# A nanobody interface on a bacterial CBS domain protein

The target is a bacterial CBS domain-containing protein, and the sequence used may be just one domain of it. The site is an acid-rich surface where the first helix and the loop after it lie beside a strand near the C-terminus.

Target: MEIGEIVELVMEREVPTVSEACSLEAVMNTMHSFQHSRLVYVVNEKKELTGTISLDMLVRHILPHKFEPRIHPRRLLGMVTHETARDIMLKKPVTATEDEDVELVLKRMIDANVKEIAILNSKRKVITDLTMLDLLKSLPDL

Starting nanobody (VHH): EVQLVESGGGLVQAGGSLRLSCVASGITVEESYLAWYRQPPGNERDWVATIHKDRTKYADSVKGRFTVSRDNAKNTLYLQMNSLEPEDTATYYCWDKFNLIWGQGTLVTVSS

Computed backbone of the complex, before any changes:
């Protein structure tokens, strides 16, 4: 079974996406807008996938700045004004293509400890995201 | 610059039909990942239909009533809506997933 078969079965959905140049505040706002998203996909000016940011990566990056006693928490993200999504992103995100085998992609996700994966076309444009559950539901009975 | 312009919305009686158009520029609809979404008054935007390559898929609520298609020569995406119900009342948007761009929308009102 190939990933492309699953892509046809899942409901169409928006993928949480930011530009490389966006601020960390914009990253957090994007995560908030996709209520269940734990991952934000980072794209360059050509809309090609170049990285990912997880919530735990964002929190770990911000925590030293947020716990400075003299900085108000509401404005802390604005004070990281020189950092962008590109500066903090994982630059080799785990991805797959439609012609890959589902079981091999599941193994890749397990080995990388990721629960979501971007499916790309040949130009690195995001076709959709898929969860491990999306892949598990597609597997035939053994 | 990528631009999507929807048209064809209007007022229609329940059970009627309507065809929406989305004229694209800056992209080739044949090579794109295109979808229709709709936003009912006071509600969030919902997926309606998708076309990519020769593949189409539909939300359960419209399957069998709506048909997405494209005309590559006119660089235009279509949504044929049949057996319309008042619940289909919404602003309809076309969307290019690869370029992350929305059209401005066209209003469809279905009266009972």
């Amino acid at each position: 079974m190939e990933i492309g078969e699953i892509v046809e079965l899942v409901m169409e959905r928006e993928v949480p996406t930011v530009s490389e140049a966006c601020s960390l505040e914009a990253v957090m706002n994007t995560m908030h807008s996709f209520q269940h998203s734990r991952l934000v996909y980072v794209v360059n000016e050509k809309k090609e996938l170049t990285g990912t940011i997880s919530l735990d990566m964002l929190v770990r990056h911000i925590l030293p700045h947020k716990f400075e006693p003299r900085i108000h928490p509401r404005r802390l993200l604005g004070m990281v004004t020189h950092e962008t999504a590109r500066d903090i992103m994982l630059k080799k995100p785990v991805t797959a293509t439609e012609d890959e085998d589902v079981e091999l992609v599941l193994k890749r996700m397990i080995d990388a400890n990721v629960k979501e994966i971007a499916i790309l076309n040949s130009k690195r444009k995001v076709i959709t995201d898929l969860t491990m559950l999306d892949l598990l539901k597609s597997l035939p009975d053994l | 610059e990528v631009q999507l312009v929807e048209s064809g919305g209007g007022l229609v009686q329940a059970g009627g039909s309507l065809r929406l158009s989305c004229v694209a520029s800056g992209i080739t609809v044949e090579e794109s990942y295109l979808a229709w979404y709709r936003q009912p008054p006071g509600n969030e935007r919902d997926w309606v239909a998708t076309i990519h390559k020769d593949r189409t898929k539909y939300a359960d609520s419209v399957k069998g009533r709506f048909t997405v298609s494209r005309d590559n020569a006119k660089n235009t995406l279509y949504l044929q809506m049949n057996s319309l119900e008042p619940e289909d009342t919404a602003t309809y948007y076309c969307w290019d997933k690869f370029n992350l761009i929305w059209g401005q929308g066209t209003l469809v009102t279905v009266s009972s």

Both chains are numbered sequentially, with no antibody scheme. All structures here are predictions, and every outcome is computed from their interfaces, not measured. Each candidate is built on and compared with the incumbent, the best design so far. Changes are always in the nanobody.

## The CDR2 and CDR3 contacts around target E12

The first candidate is K97R, in CDR3. K97 forms a salt bridge with target E12, hydrogen-bonds to the backbone of target R13 and I127, and packs against I127. The change is predicted to weaken binding sharply, and the nanobody has no reliable placement. Arginine keeps the charge, so its broader tip may be what fits poorly.

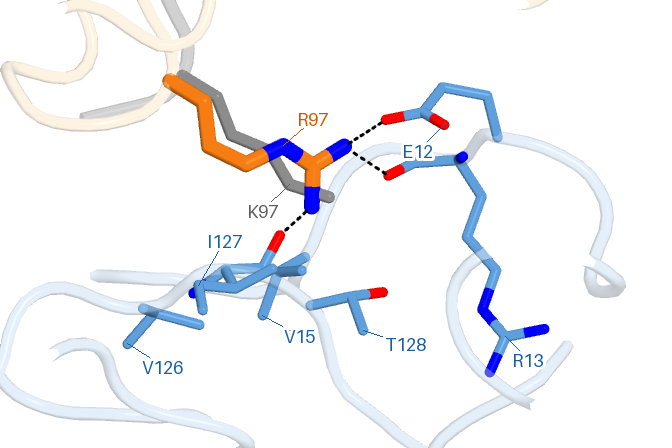
K97R near target E12, R13 and I127, with the old side chain gray, the new one orange and target residues blue. Throughout, dashed lines are the polar contacts of just the one model drawn; the description keeps to bonds found in a majority of the models.

Next, T50H and K57I in CDR2 accompany K97Y. T50 hydrogen-bonds to target E12. K57, like K97, pairs with E12, and it also lies against target E8 and hydrogen-bonds to the backbone of V7 and V10. Predicted binding is much weaker, with no dependable pose. Both lysine partners of E12 are gone, but the changes cannot be judged separately.

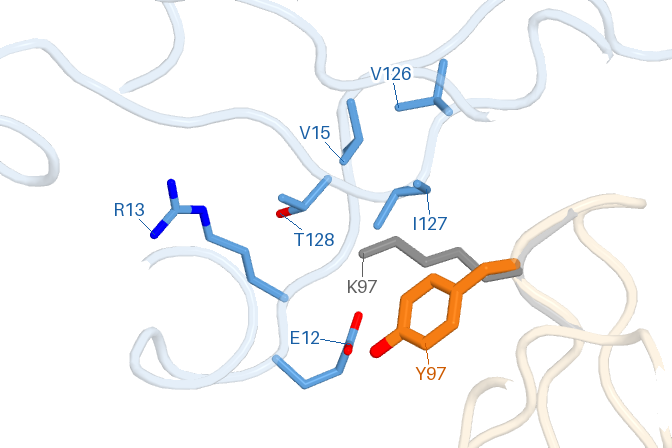
K97Y overlaid on the earlier design's pose, near target E12, R13 and I127.

K57I alone replaces the lysine that reaches target E12 and the nearby backbone. This too is predicted to weaken binding greatly, and the complex is uncertain. Isoleucine is short and offers neither charge nor side-chain hydrogen bonds, probably a poor match for an acidic patch.

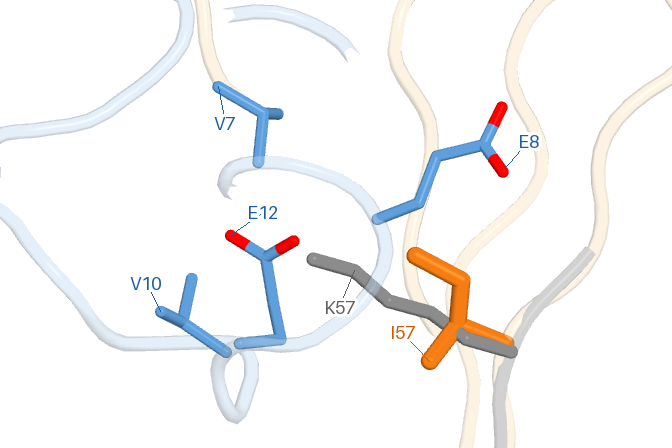
K57I overlaid on the earlier design's pose, beside target V7, E8, V10 and E12.

Another candidate combines R55L, K57R and L100M. R55, in CDR2, forms salt bridges with target E8 and E98, K57 pairs with E12, and L100, in CDR3, rests on target T17. Binding is predicted to weaken, and no clear pose emerges. Losing the charge at 55 is a plausible cause, though it is not isolated.

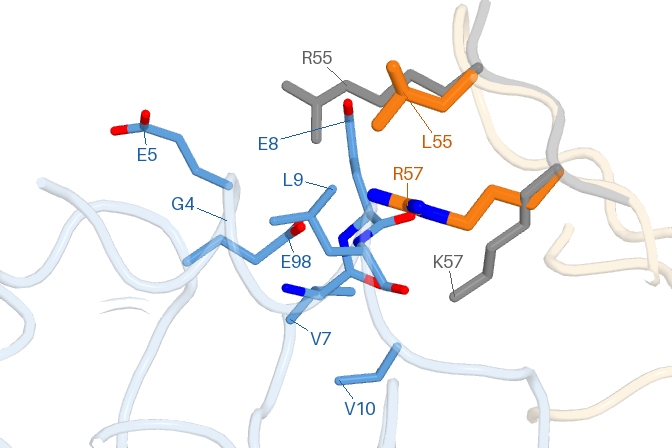
K57R and R55L overlaid on the earlier design's pose, near target E8, V10 and E98.

R55L then joins Y33D and F98I. Besides R55's salt bridges, this involves Y33 in CDR1, which hydrogen-bonds to target E12 and packs against E12 and I127, and F98 in CDR3, which covers target K125, V126 and I127. The set is predicted to weaken binding severely, leaving the placement in doubt. Adding an acid while removing a base could be costly among so many glutamates.

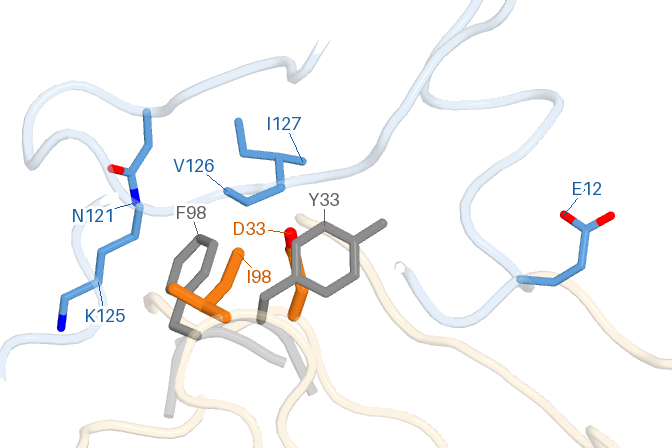
F98I and Y33D, with target E12, K125, V126 and I127.

K97H puts a ring in place of the lysine that links target E12, R13 and I127. It is predicted to weaken binding, though less drastically than K97R, and again the pose is unreliable. Histidine is shorter, stiffer and mostly neutral, so it probably cannot follow lysine's path.

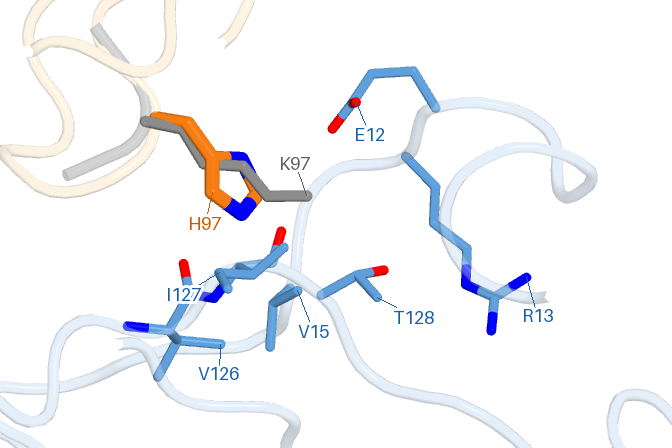
K97H overlaid on the earlier design's pose, near target E12, R13 and I127.

## The face over target E12 and I127

Y33A removes the ring that touches target E12 and I127. Predicted binding stays about the same, so the starting design remains the incumbent. A33 makes no consistent contact, and K97 loses its R13 hydrogen bond and I127 packing, while T50 now packs against E12. The tyrosine appears dispensable here, despite its contacts.

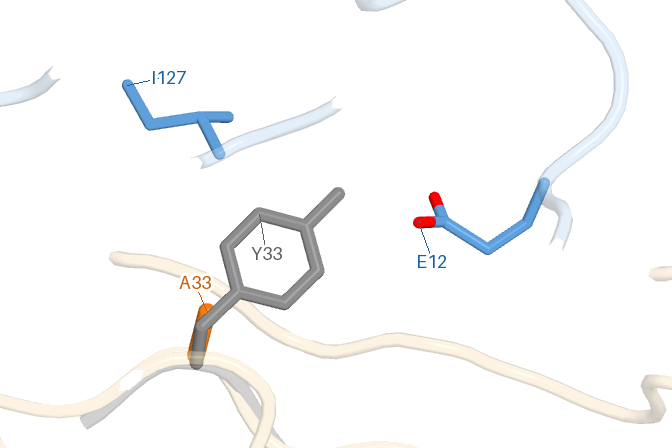
Y33A, with target E12 and I127.

T50R, K97R and F98I together alter two partners of target E12 and the ring over target K125 to I127. The prediction is much weaker binding, without a trustworthy pose. K97R alone does similar damage, so this says little about the other two.

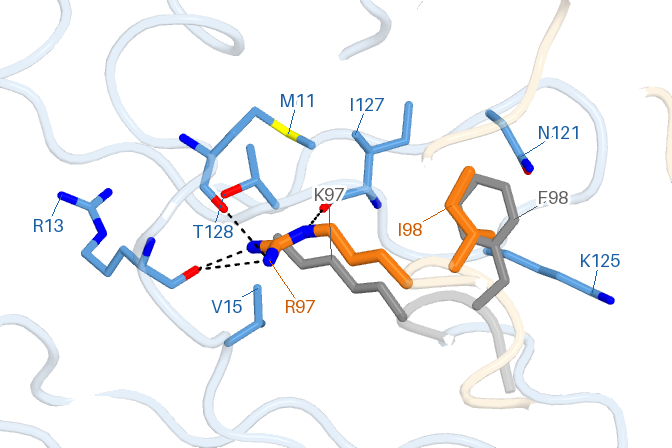
K97R and F98I, near target R13, K125 and I127.

H52Y changes a CDR2 histidine that only grazes target E98. It is predicted to strengthen binding greatly and becomes the incumbent. Y52 packs against target I127, and the likely explanation is that the longer aromatic side chain covers hydrophobic surface that histidine leaves open.

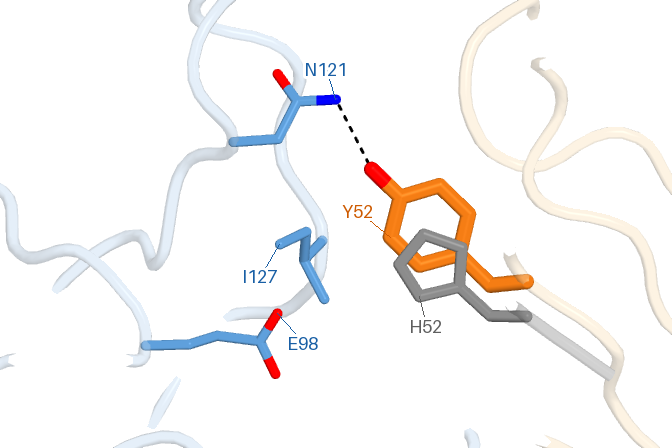
H52Y, with target E98, N121 and I127.

With Y52 in place, the next candidate carries Y33I, T50R and K57V. Y33 and T50 hydrogen-bond to target E12, while K57 now contacts target E8 and the V7 and V10 backbone. Predicted binding falls steeply, and the pose is unresolved. Valine at 57 resembles the earlier isoleucine, which makes it a suspect, though the others may contribute.

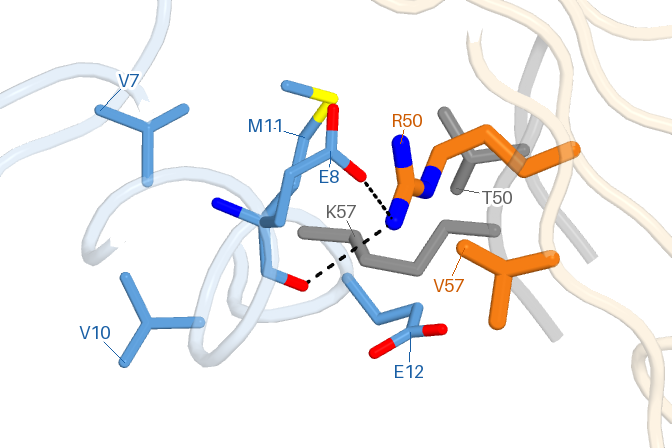
K57V and T50R, near target V7, E8, V10 and E12.

## Position 57 and the CDR3 edge

K57R, now alone, replaces the lysine lying along target V7, E8 and V10. It is predicted to leave binding essentially unchanged and is not kept. R57 hydrogen-bonds to the backbone of target E8 and V10 and forms a salt bridge with E12. Either long, positive side chain seems to serve.

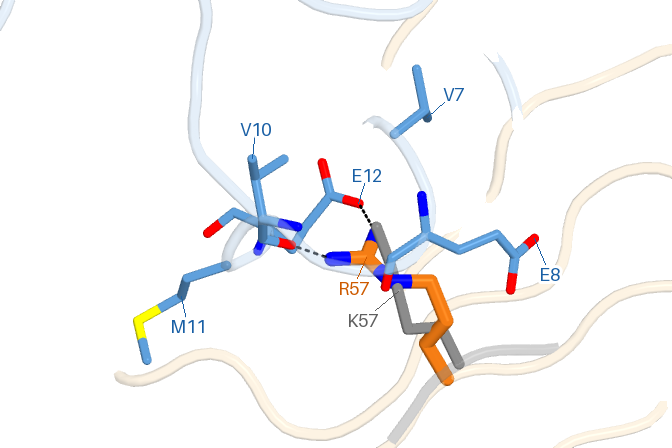
K57R, beside target E8, V10 and E12.

F98I alone swaps out the ring covering target K125, V126 and I127. Predicted binding is about level, so F98 stays. I98 retains K125 and I127 but loses V126. Nanobody Y33 and T50 shift from target E12 to M11, and framework Y37 hydrogen-bonds to target E14. A smaller hydrophobic side chain apparently suffices.

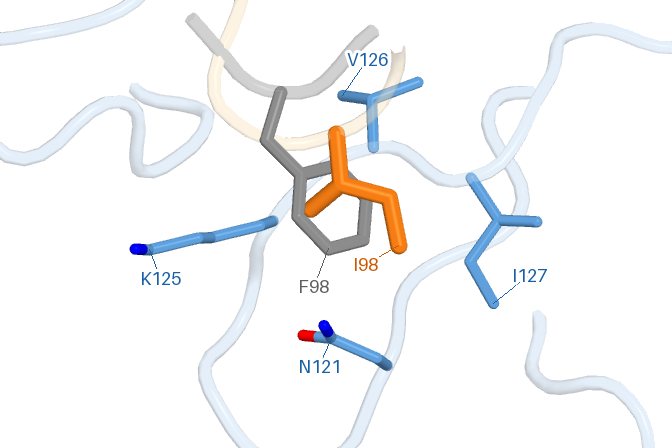
F98I, with target K125, V126 and I127.

L100Y enlarges the residue resting on target T17. It makes no real difference to predicted binding, and the incumbent stands. Y100 keeps T17 and also reaches target K47, suggesting that this edge has room but offers little reward for filling it.

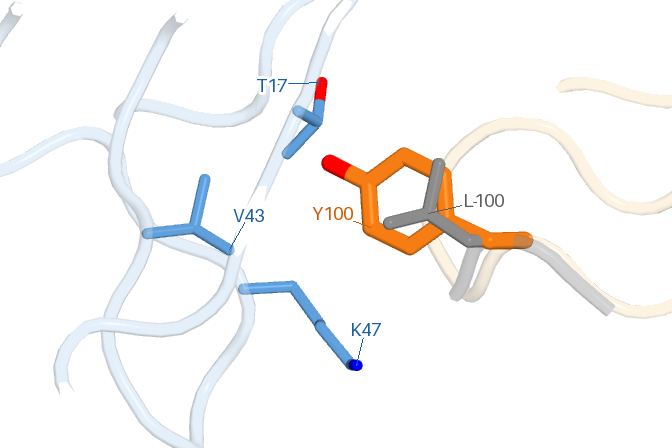
L100Y, with target T17, V43 and K47.

K57Y brings an aromatic side chain to the lysine's place beside target E8 and the V7 and V10 backbone. It is predicted to weaken binding markedly, with no credible pose. Since arginine is tolerated but isoleucine and tyrosine are not, positive charge and flexible reach probably both matter.

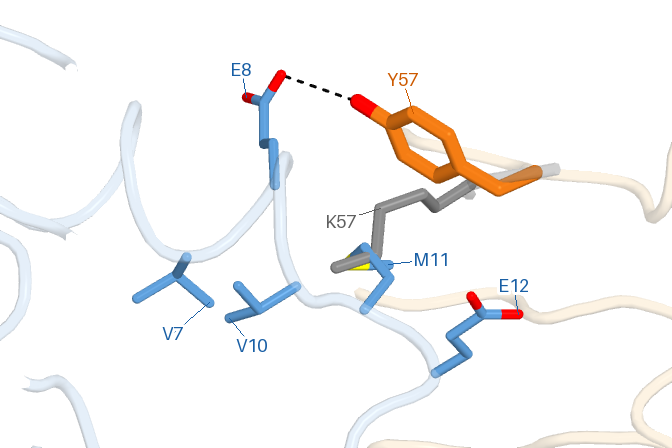
K57Y, near target V7, E8, V10 and E12.

## The contacts along target V126 and I127

Y52N, F98M and L100D change the residues packing against target I127, the K125 to I127 stretch and T17, respectively. Together they are predicted to weaken binding heavily, and the placement is uncertain. Losing the ring at 52 and adding an acid are both plausible causes.

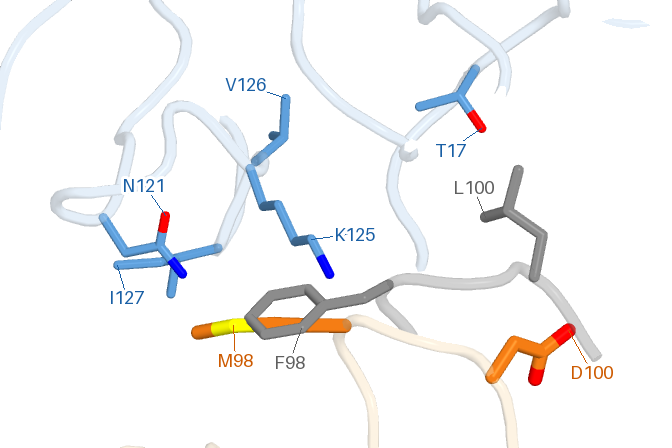
F98M and L100D, with target T17, K125, V126 and I127.

The following candidate combines S32N, T56I and K97Q. Neither S32 in CDR1 nor T56 in CDR2 touches the target consistently, while K97 holds target E12, R13 and I127. The combination is predicted to strengthen binding, and all three changes enter the incumbent.

Q97 gives up the salt bridge, hydrogen-bonds to the target V126 backbone and still packs against I127. N32 makes no lasting contact, and I56 just brushes target M11. Nanobody Y33 and T50 release E12, T50 engages M11 by packing and a backbone hydrogen bond, and Y37 meets target E14. No single change can take the credit, but position 97 evidently can do without charge. A slim, flexible, polar side chain may be what counts.

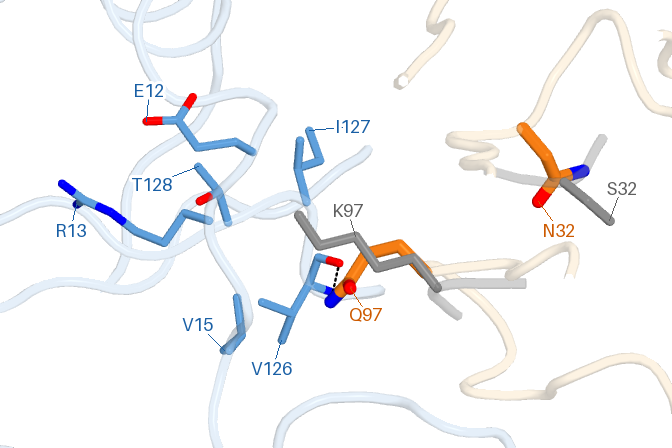
K97Q and S32N, near target E12, V126 and I127.

Q97W replaces the glutamine contacting target V126 and I127. Predicted binding weakens dramatically, and no convincing pose remains. As with arginine and histidine, a broad end group seems to suit this spot poorly.

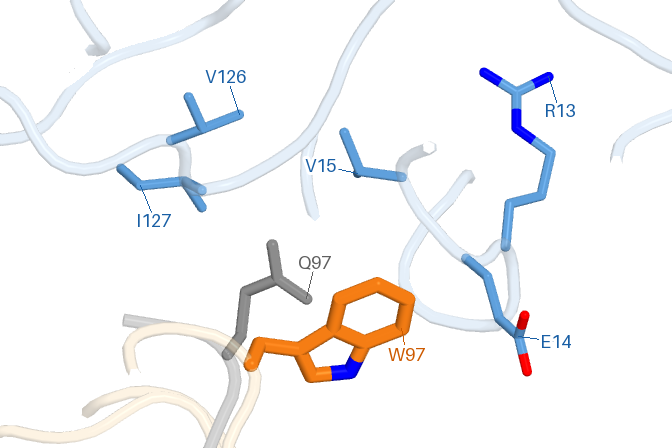
Q97W, near target R13, V126 and I127.

Y52H and Q97K restore two starting residues, alongside F98L. In the incumbent, Y52 hydrogen-bonds to target E98 and packs against E98 and I127, Q97 contacts V126 and I127, and F98 spans target N121 and K125 to I127. This candidate is predicted to weaken binding substantially.

K97 regains its E12 salt bridge and adds target T128, and Y33 and T50 return to E12. However, H52 scarcely reaches E98 or I127, and L98 keeps only K125 and I127. Losing Y52 probably matters, given its earlier effect alone, and recovered polar contacts do not compensate for what is lost.

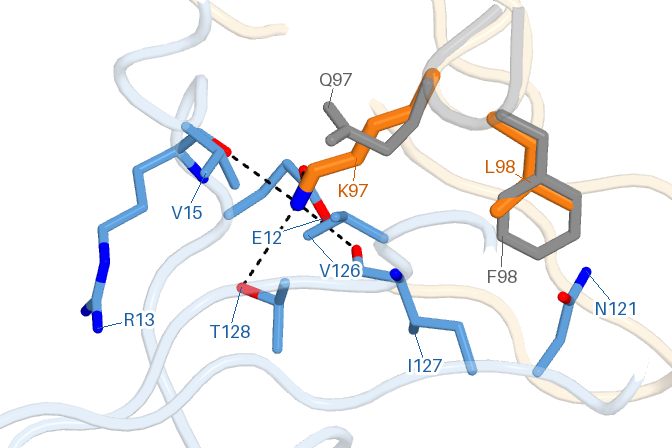
Q97K and F98L, near target E12, R13, I127 and T128.

## The whole interface

The best design carries S32N, H52Y, T56I and K97Q. Its modelled interface is confident, and it is predicted to bind far more strongly than the start.

Final nanobody: EVQLVESGGGLVQAGGSLRLSCVASGITVEENYLAWYRQPPGNERDWVATIYKDRIKYADSVKGRFTVSRDNAKNTLYLQMNSLEPEDTATYYCWDQFNLIWGQGTLVTVSS

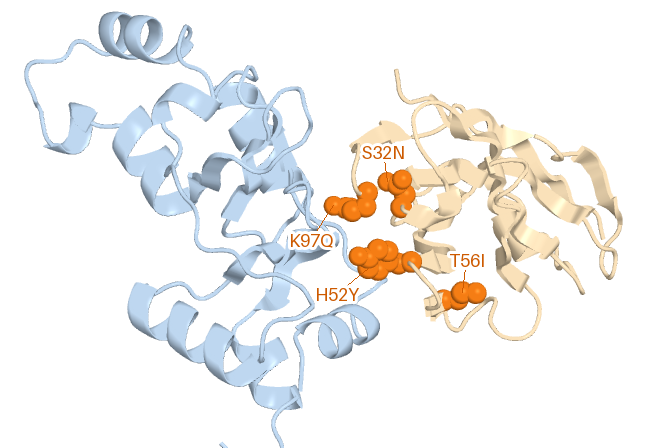
The final complex, with the target pale blue, the nanobody pale orange and side chains that differ from the start as orange spheres.

The predictions favor a nanobody that covers target I127 while matching the surrounding acids. Tyrosine at 52, reaching target I127 and E98, has the clearest support. Position 57 needs a long, positive side chain, lysine or arginine, near target E12 and the adjoining backbone. Position 97 suits slim, polar glutamine or lysine, and 98 takes a hydrophobic phenylalanine or isoleucine against target K125 and I127.

K53 and R55 pair with target E98, and Y33, W47 and T50 pack around target M11. Of these, only Y33 is tested alone, and it tolerates alanine in the starting design. Position 100 accepts leucine or tyrosine.

The predictions argue against arginine or rings at 97 and against uncharged, hydrophobic side chains at 57. Removing R55 or adding acids also looks risky, although that evidence comes only from combined changes.